# Varying a minibinder against bacterial uracil-DNA glycosylase

The target is a sequence from a bacterial uracil-DNA glycosylase, the repair enzyme that removes uracil from DNA. The modelled binding site is broad, spanning largely hydrophobic strands and the helices and loops around them.

Target sequence: MQPNAKFPPSLRNMYKELADDIGCVRQTPHLQDWAREGVLLLNTVLTVRQGEANSHRDIGWETFTDEIIKAVSDYKEHVVFILWGKPAQQKIKLIDTSKHCIIKSVHPSPLSAYRGFFGSKPYSKANTYLESVGKSPINWCESEA

Starting binder, 63 residues: QDEDRNPIGIIFPPNEPPPEVPVERDDPELSFTIILDGPNITFRFKDGTKKSIVLKGYYFVLQ

Computed backbone of the complex, before any changes:
């Protein structure tokens, strides 16, 4: 199976904006290096592969995202929440905006990206906020680790 | 549509301990702590059992 055939179109647009925003070129469809930097990308509903969610301790993967957002908002400070698209932006009510930074953006899907996602500069905006509160910026560029 | 590709970015300040966030349920045996450790999300229940999901490419899977 060819790696490029599995590259999600929205992720491809996110990488186009990354290059324009910060100058980083990313070609990997894998996000483990971002996750190690502190960047957690969640869907509005967590997706569990078929056949793996059959336990007595299931936590309701389809609705779990709200509990993560609220818990992070309550127990952390100076987190950046990037809300791509209207369904994600409805989650603002779960976030204490006096503690955290909200970045709203148009969804990066090819269906919407030319209506405001390109040029939105979410990566530099996140780093500007982090530096303004005395924190290290995210290394958004592709890394070996 | 792109419902499974509608990401919410949660960006923690780098170089800090992995966040541990409690979730309290009415039944204390169902309460748990979420440990957000890079590509690993772990759920630790009060009895010490754990359940994990791991980032594979663009989506999370159970371990």
């Amino acid at each position: 199976m060819q790696p490029n055939a599995k590259f999600p179109p929205s992720l491809r647009n996110m990488y186009k904006e990354l290059a324009d925003d910060i100058g980083c070129v990313r070609q990997t469809p894998h996000l483990q290096d971002w996750a190690r930097e502190g960047v957690l990308l969640l869907n509005t509903v967590l997706t569990v592969r078929q056949g793996e969610a059959n336990s007595h301790r299931d936590i309701g993967w389809e609705t779990f995202t709200d509990e993560i957002i609220k818990a992070v908002s309550d127990y952390k400070e100076h987190v950046v929440f990037i809300l791509w698209g209207k369904p994600a932006q409805q989650k603002i009510k779960l976030i204490d905006t006096s503690k955290h930074c909200i970045i709203k953006s148009v969804h990066p899907s090819p269906l919407s990206a030319y209506r405001g996602f390109f040029g939105s500069k979410p990566y530099s905006k996140a780093n500007t906020y982090l530096e303004s509160v005395g924190k290290s910026p995210i290394n958004w560029c592709e890394s070996e680790a | 549509q792109d419902e499974d590709r509608n990401p919410i970015g949660i960006i923690f300040p780098p170089n800090e301990p992995p966040p541990e966030v409690p979730v309290e349920r009415d039944d204390p045996e169902l309460s748990f702590t979420i440990i957000l450790d890079g590509p690993n999300i772990t759920f630790r229940f009060k009895d010490g059992t754990k359940k994990s999901i791991v980032l594979k490419g663009y989506y999370f899977v159970l371990q």

Each trial makes one substitution in the template, meaning the best binder so far, and is compared with it. All structures and changes in binding are predicted, and none has been measured.

## Trial 1: Pro14Lys

Pro14, in a binder loop, rests against the target's Ser136 and Ile138. With lysine here, predicted affinity increases. Lys14 trades those contacts for a salt bridge with the target's Glu37, and this charge pairing probably explains the gain. The variant becomes the template.

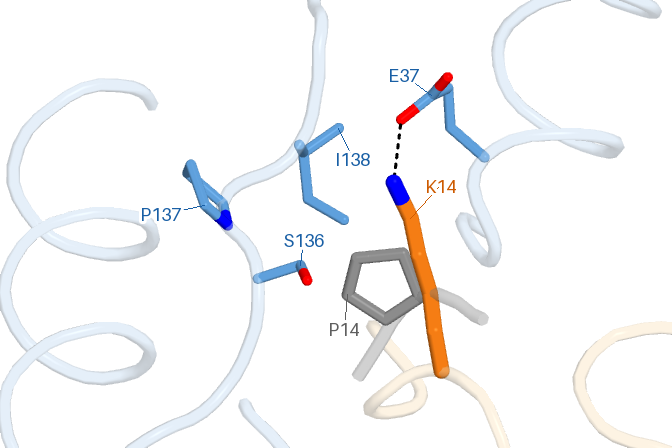
Pro14Lys, with the old side chain in gray, the new one in orange, and target residues Glu37, Ser136, Pro137 and Ile138 in blue. Dashes in these pictures mark polar contacts in a single prediction; the text counts only contacts that most of the models share.

## Trial 2: Phe60Tyr

Phe60, on the binder's sixth strand, touches the target's Leu40 and Leu41. Tyrosine adds a hydroxyl, and the variant ranks lower. The ring now meets target Leu40 and Leu42, while several distant contacts shift, leaving no clear cause.

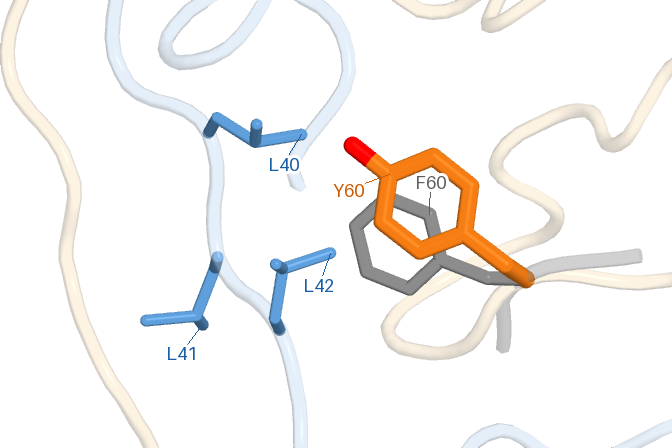
Phe60Tyr beside the target's Leu40, Leu41 and Leu42.

## Trial 3: Ile8Lys

On the binder's first strand, Ile8 forms a backbone hydrogen bond with the target's Leu42 and nestles among Thr44, Leu83, Ala88 and Lys91. Lysine makes predicted affinity decrease sharply. The binder can no longer be placed reliably, probably because a charge is costly to bury in this largely nonpolar spot.

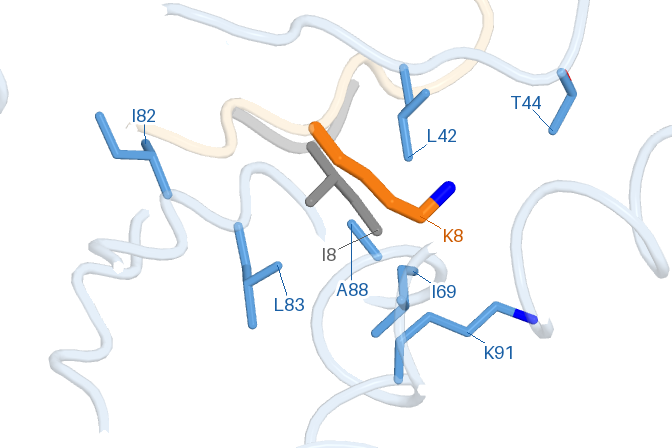
Ile8Lys among target residues including Leu42, Thr44, Leu83, Ala88 and Lys91.

## Trial 4: Phe12Tyr

Just past that strand, the binder's Phe12 contacts target Leu40, Val72 and Lys76, and its backbone bonds to Gly38. The tyrosine variant is predicted to bind far more weakly. It keeps the backbone bond and Leu40 but loses Val72 and Lys76, suggesting that the hydroxyl fits poorly against the end of the target helix.

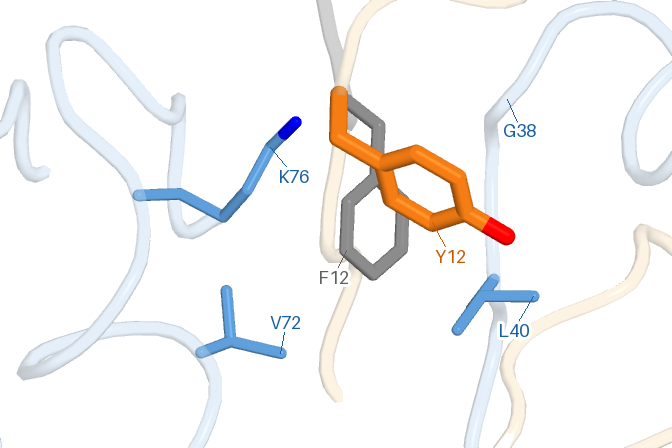
Phe12Tyr with the target's Gly38, Leu40, Val72 and Lys76.

## Trial 5: Pro39Phe

Pro39 lies in a binder loop against the target's Gly38. Phenylalanine ranks much lower. Its ring reaches target Ala35 and Arg36, while the binder's Leu36 loses target Ala71 and Val72. The compact, rigid proline may be needed to position the neighbouring strand.

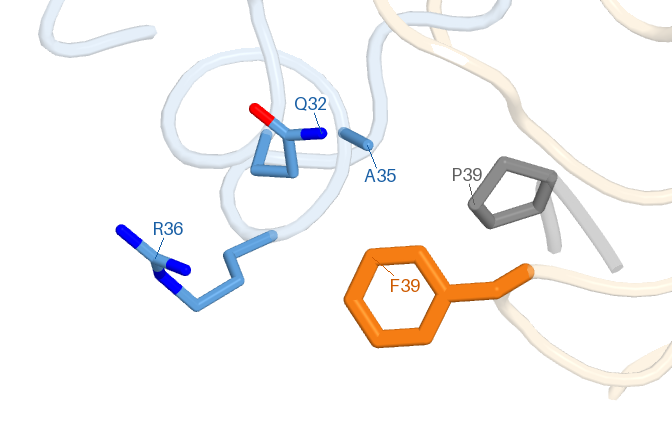
Pro39Phe near the target's Gln32, Ala35 and Arg36, with the old binder laid onto the new pose.

## Trial 6: Ile11Phe

Ile11, on the binder's first strand, pairs its backbone with the target's Val80 and fits among Val39, Val80, Ile82, Ile138 and Trp140. Predicted affinity decreases steeply with phenylalanine. No dependable arrangement of the complex emerges. Both side chains are hydrophobic, so size or shape is the likely problem.

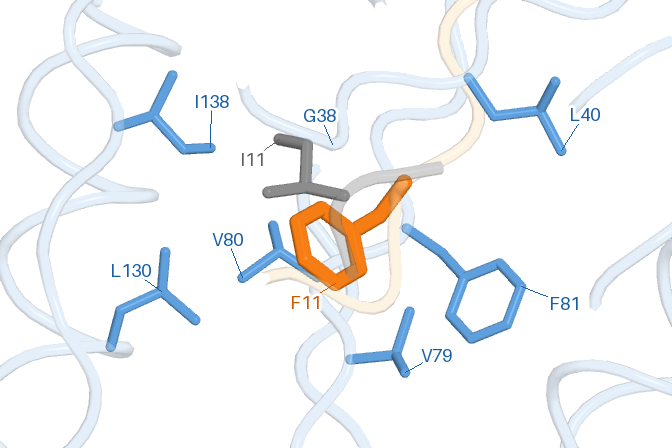
Ile11Phe with target residues including Leu40, Val80, Leu130 and Ile138.

## Trial 7: Val21Phe

Val21, on the binder's second strand, touches Ala71 and Tyr75 of a target helix. With phenylalanine, the design is predicted to bind more weakly. The ring adds target Val72 and Lys76, but the binder's Pro17 loses its backbone hydrogen bond to Lys76. The extra bulk may gain contacts at its neighbours' expense.

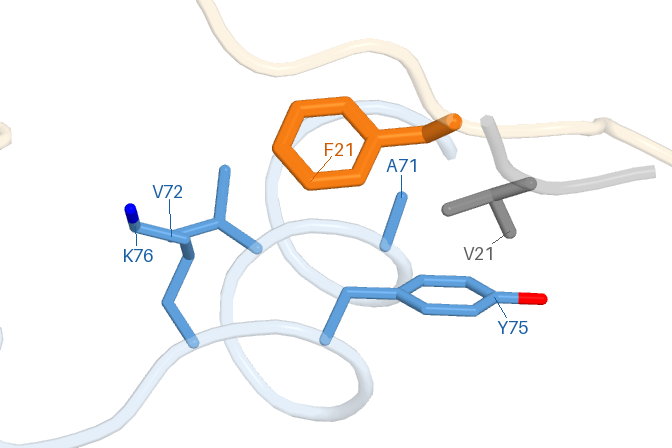
Val21Phe beside the target's Ala71, Val72, Tyr75 and Lys76.

## Trial 8: Ile11Trp

Tryptophan now replaces the binder's Ile11 in the hydrophobic cluster around target Val80 and Ile82. This variant ranks far lower, and its position on the target is uncertain. Together with the phenylalanine result, this suggests a pocket suited to a smaller, branched side chain.

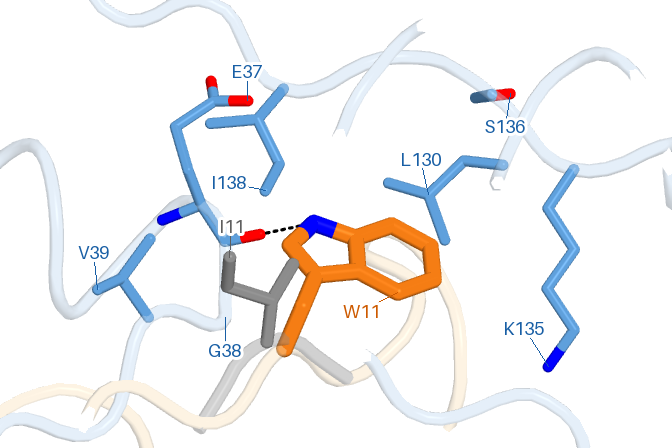
Ile11Trp with target residues including Val39, Leu130 and Ile138.

## Trial 9: Phe43Asn

From the binder's fourth strand, Phe43 leans on the target's helical Phe64 and Ile68. Asparagine brings a large decrease in predicted affinity. It still touches Phe64 but loses Ile68. A small polar amide probably cannot cover this greasy surface as the ring does.

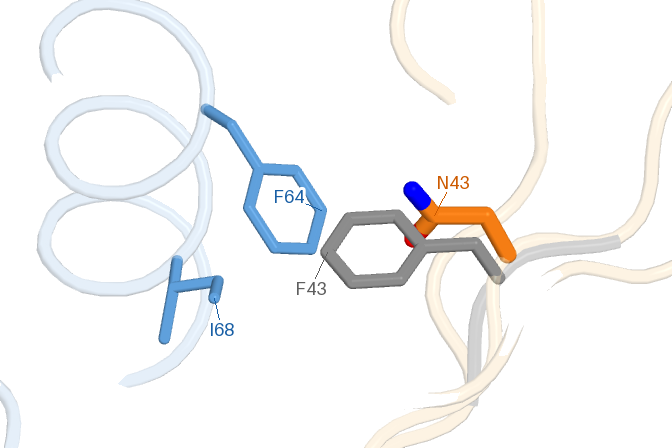
Phe43Asn facing the target's Phe64 and Ile68.

## Trial 10: Val23Phe

Val23, on the binder's second strand, contacts the target's Glu67. The phenylalanine version ranks lower. It keeps that contact, but the binder's Phe32 and Ile34 lose theirs with Glu67, and its Ile41 leaves target Ile68. The ring may wedge these strands away from the helix.

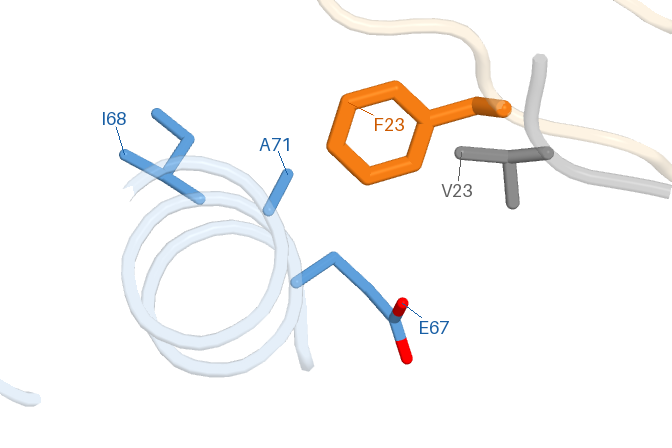
Val23Phe near the target's Glu67, Ile68 and Ala71.

## Trial 11: Tyr59Asn

Tyr59, on the binder's sixth strand, only grazes the target's Thr47 and Arg49. The asparagine variant is predicted to bind much more weakly. Asn59 makes no consistent target contact, but so small a loss hardly explains the result. Tyrosine may instead support the binder's own strand, a conformation that asparagine favors less.

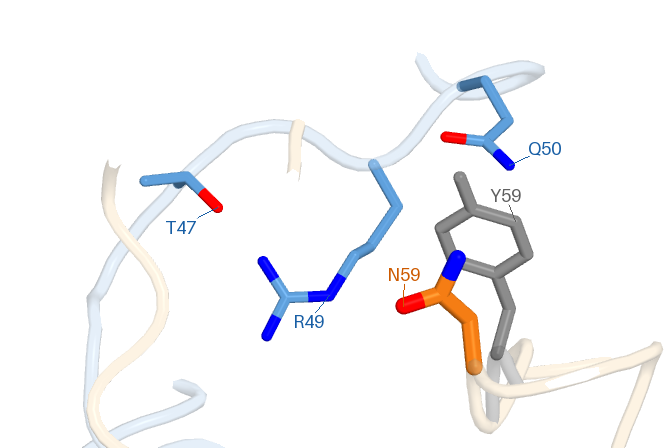
Tyr59Asn with the target's Thr47, Arg49 and Gln50.

## Trial 12: Asn6Phe

In the binder's opening loop, Asn6 makes a backbone hydrogen bond with target Thr44 and touches Pro87. Predicted affinity decreases when it becomes phenylalanine. Both contacts go, and the new residue merely brushes target Leu42, Asn43, Trp84 and His107. The loop apparently shifts without finding a pocket for the ring.

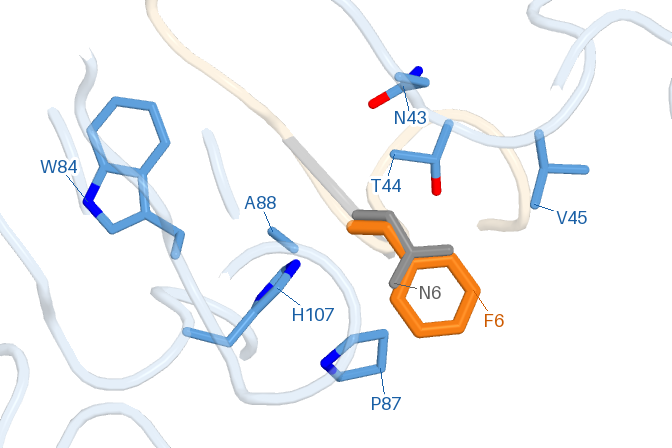
Asn6Phe among target residues including Asn43, Thr44, Trp84, Pro87 and His107.

## Trial 13: Gly9Ile

Gly9, on the binder's first strand, bonds backbone to backbone with the target's Ile82. Isoleucine leaves predicted affinity about unchanged. It preserves the bond and adds side-chain contacts with target Leu41, Ile82 and Trp84, but the binder's Pro7 loses its backbone bond to Trp84. These effects may cancel, and the template keeps glycine.

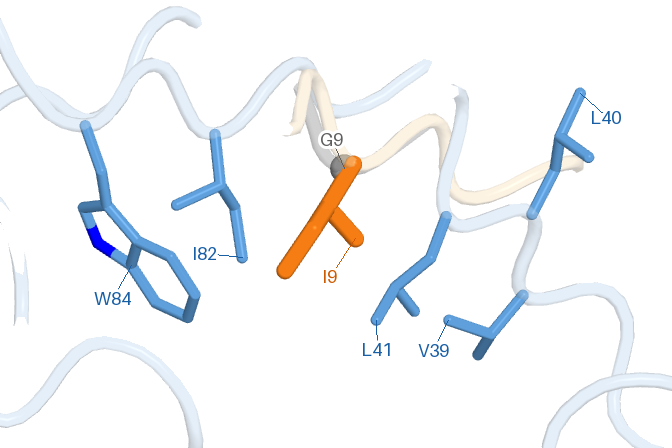
Gly9Ile with target residues including Leu41, Ile82 and Trp84.

## Trial 14: Pro7Trp

Besides its backbone bond, the binder's loop residue Pro7 lies against target Trp84 and His107. Tryptophan ranks lower. It retains Trp84 and reaches target Met14 and Leu41, but gives up His107, as does the binder's Arg5. Replacing a rigid proline with a bulky residue may unsettle this loop.

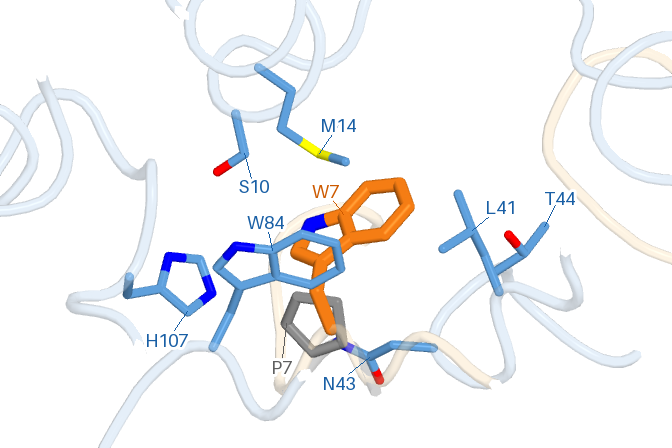
Pro7Trp among target residues including Met14, Leu41, Trp84 and His107.

## Trial 15: Pro19Val

Pro19, on the binder's second strand, sits against the target's Tyr75 and Lys76. With valine, the design is predicted to bind more tightly. Val19 only skims those residues, so local contacts do not explain the gain. Valine suits strands better than proline and may help the binder settle: its Ile8 picks up side-chain contacts with target Leu42 and Ile69, though it loses Lys91. The template now carries Lys14 and Val19.

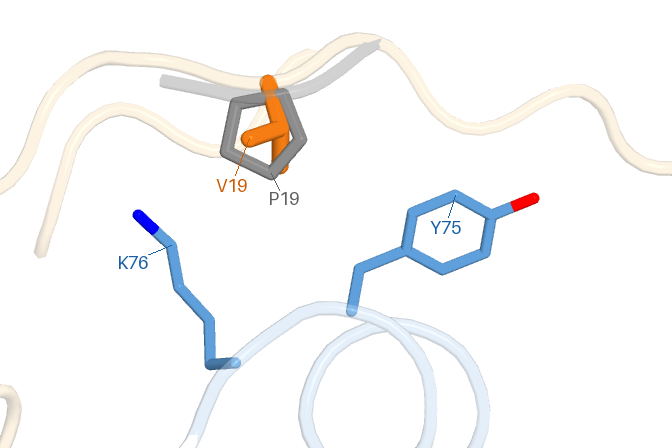
Pro19Val beside the target's Tyr75 and Lys76.

## Trial 16: Ile10Glu

On the binder's first strand, Ile10 pairs its backbone with target Leu40 and touches both Leu40 and Phe81. Glutamate ranks far below the template, with no trustworthy placement on the target. Burying a carboxylate between hydrophobic side chains is the likely penalty.

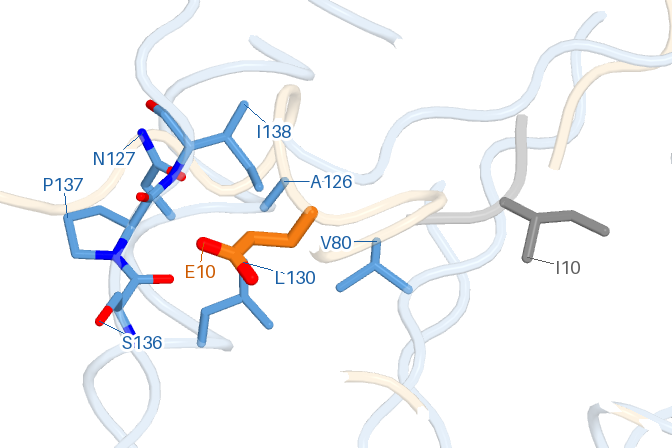
Ile10Glu laid onto the earlier design's pose, with target residues including Val80, Ala126, Leu130 and Ile138.

## Trial 17: Phe60Tyr

In the current template, Phe60 contacts the target's Ala35, Leu40 and Leu41. Substituting tyrosine gives about the same predicted affinity. Tyr60 keeps both leucines and loses Ala35. Retaining Leu41 may be why it fares better than in trial 2, but the hydroxyl helps in neither setting, and phenylalanine stays.

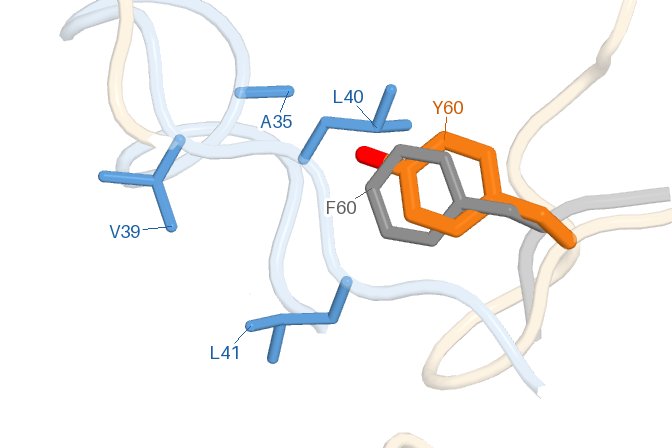
Phe60Tyr with the target's Ala35, Val39, Leu40 and Leu41.

## The resulting design

The best design combines Pro14Lys and Pro19Val, and is predicted to bind far more tightly than the starting binder. Its interface is modelled with confidence.

Final sequence: QDEDRNPIGIIFPKNEPPVEVPVERDDPELSFTIILDGPNITFRFKDGTKKSIVLKGYYFVLQ

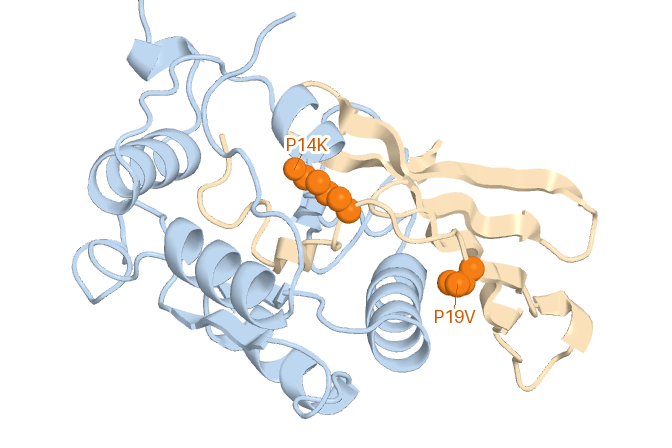
The whole final complex, with the target in pale blue, the binder in pale orange, and the binder's Lys14 and Val19 side chains as orange spheres.

## What this target wants from a binder

The predictions favor a binder whose residues 8 to 12 form backbone hydrogen bonds with the target segments around Leu40 and Ile82. Branched hydrophobic side chains suit binder positions 8, 10 and 11, and phenylalanine suits position 12. Avoid charges at 8 and 10, large aromatics at 11 and a ring hydroxyl at 12. Position 9 accepts glycine or isoleucine.

Around this core, the predictions favor keeping the binder's Pro39 and its aromatic residues at 43, 59 and 60, with Phe43 covering the target's Phe64 and Ile68. At the rim, they favor lysine at binder position 14, within reach of target Glu37, and valine at 19. Large rings at binder positions 6, 7, 21, 23 and 39 all decrease predicted affinity, even where they touch more of the target.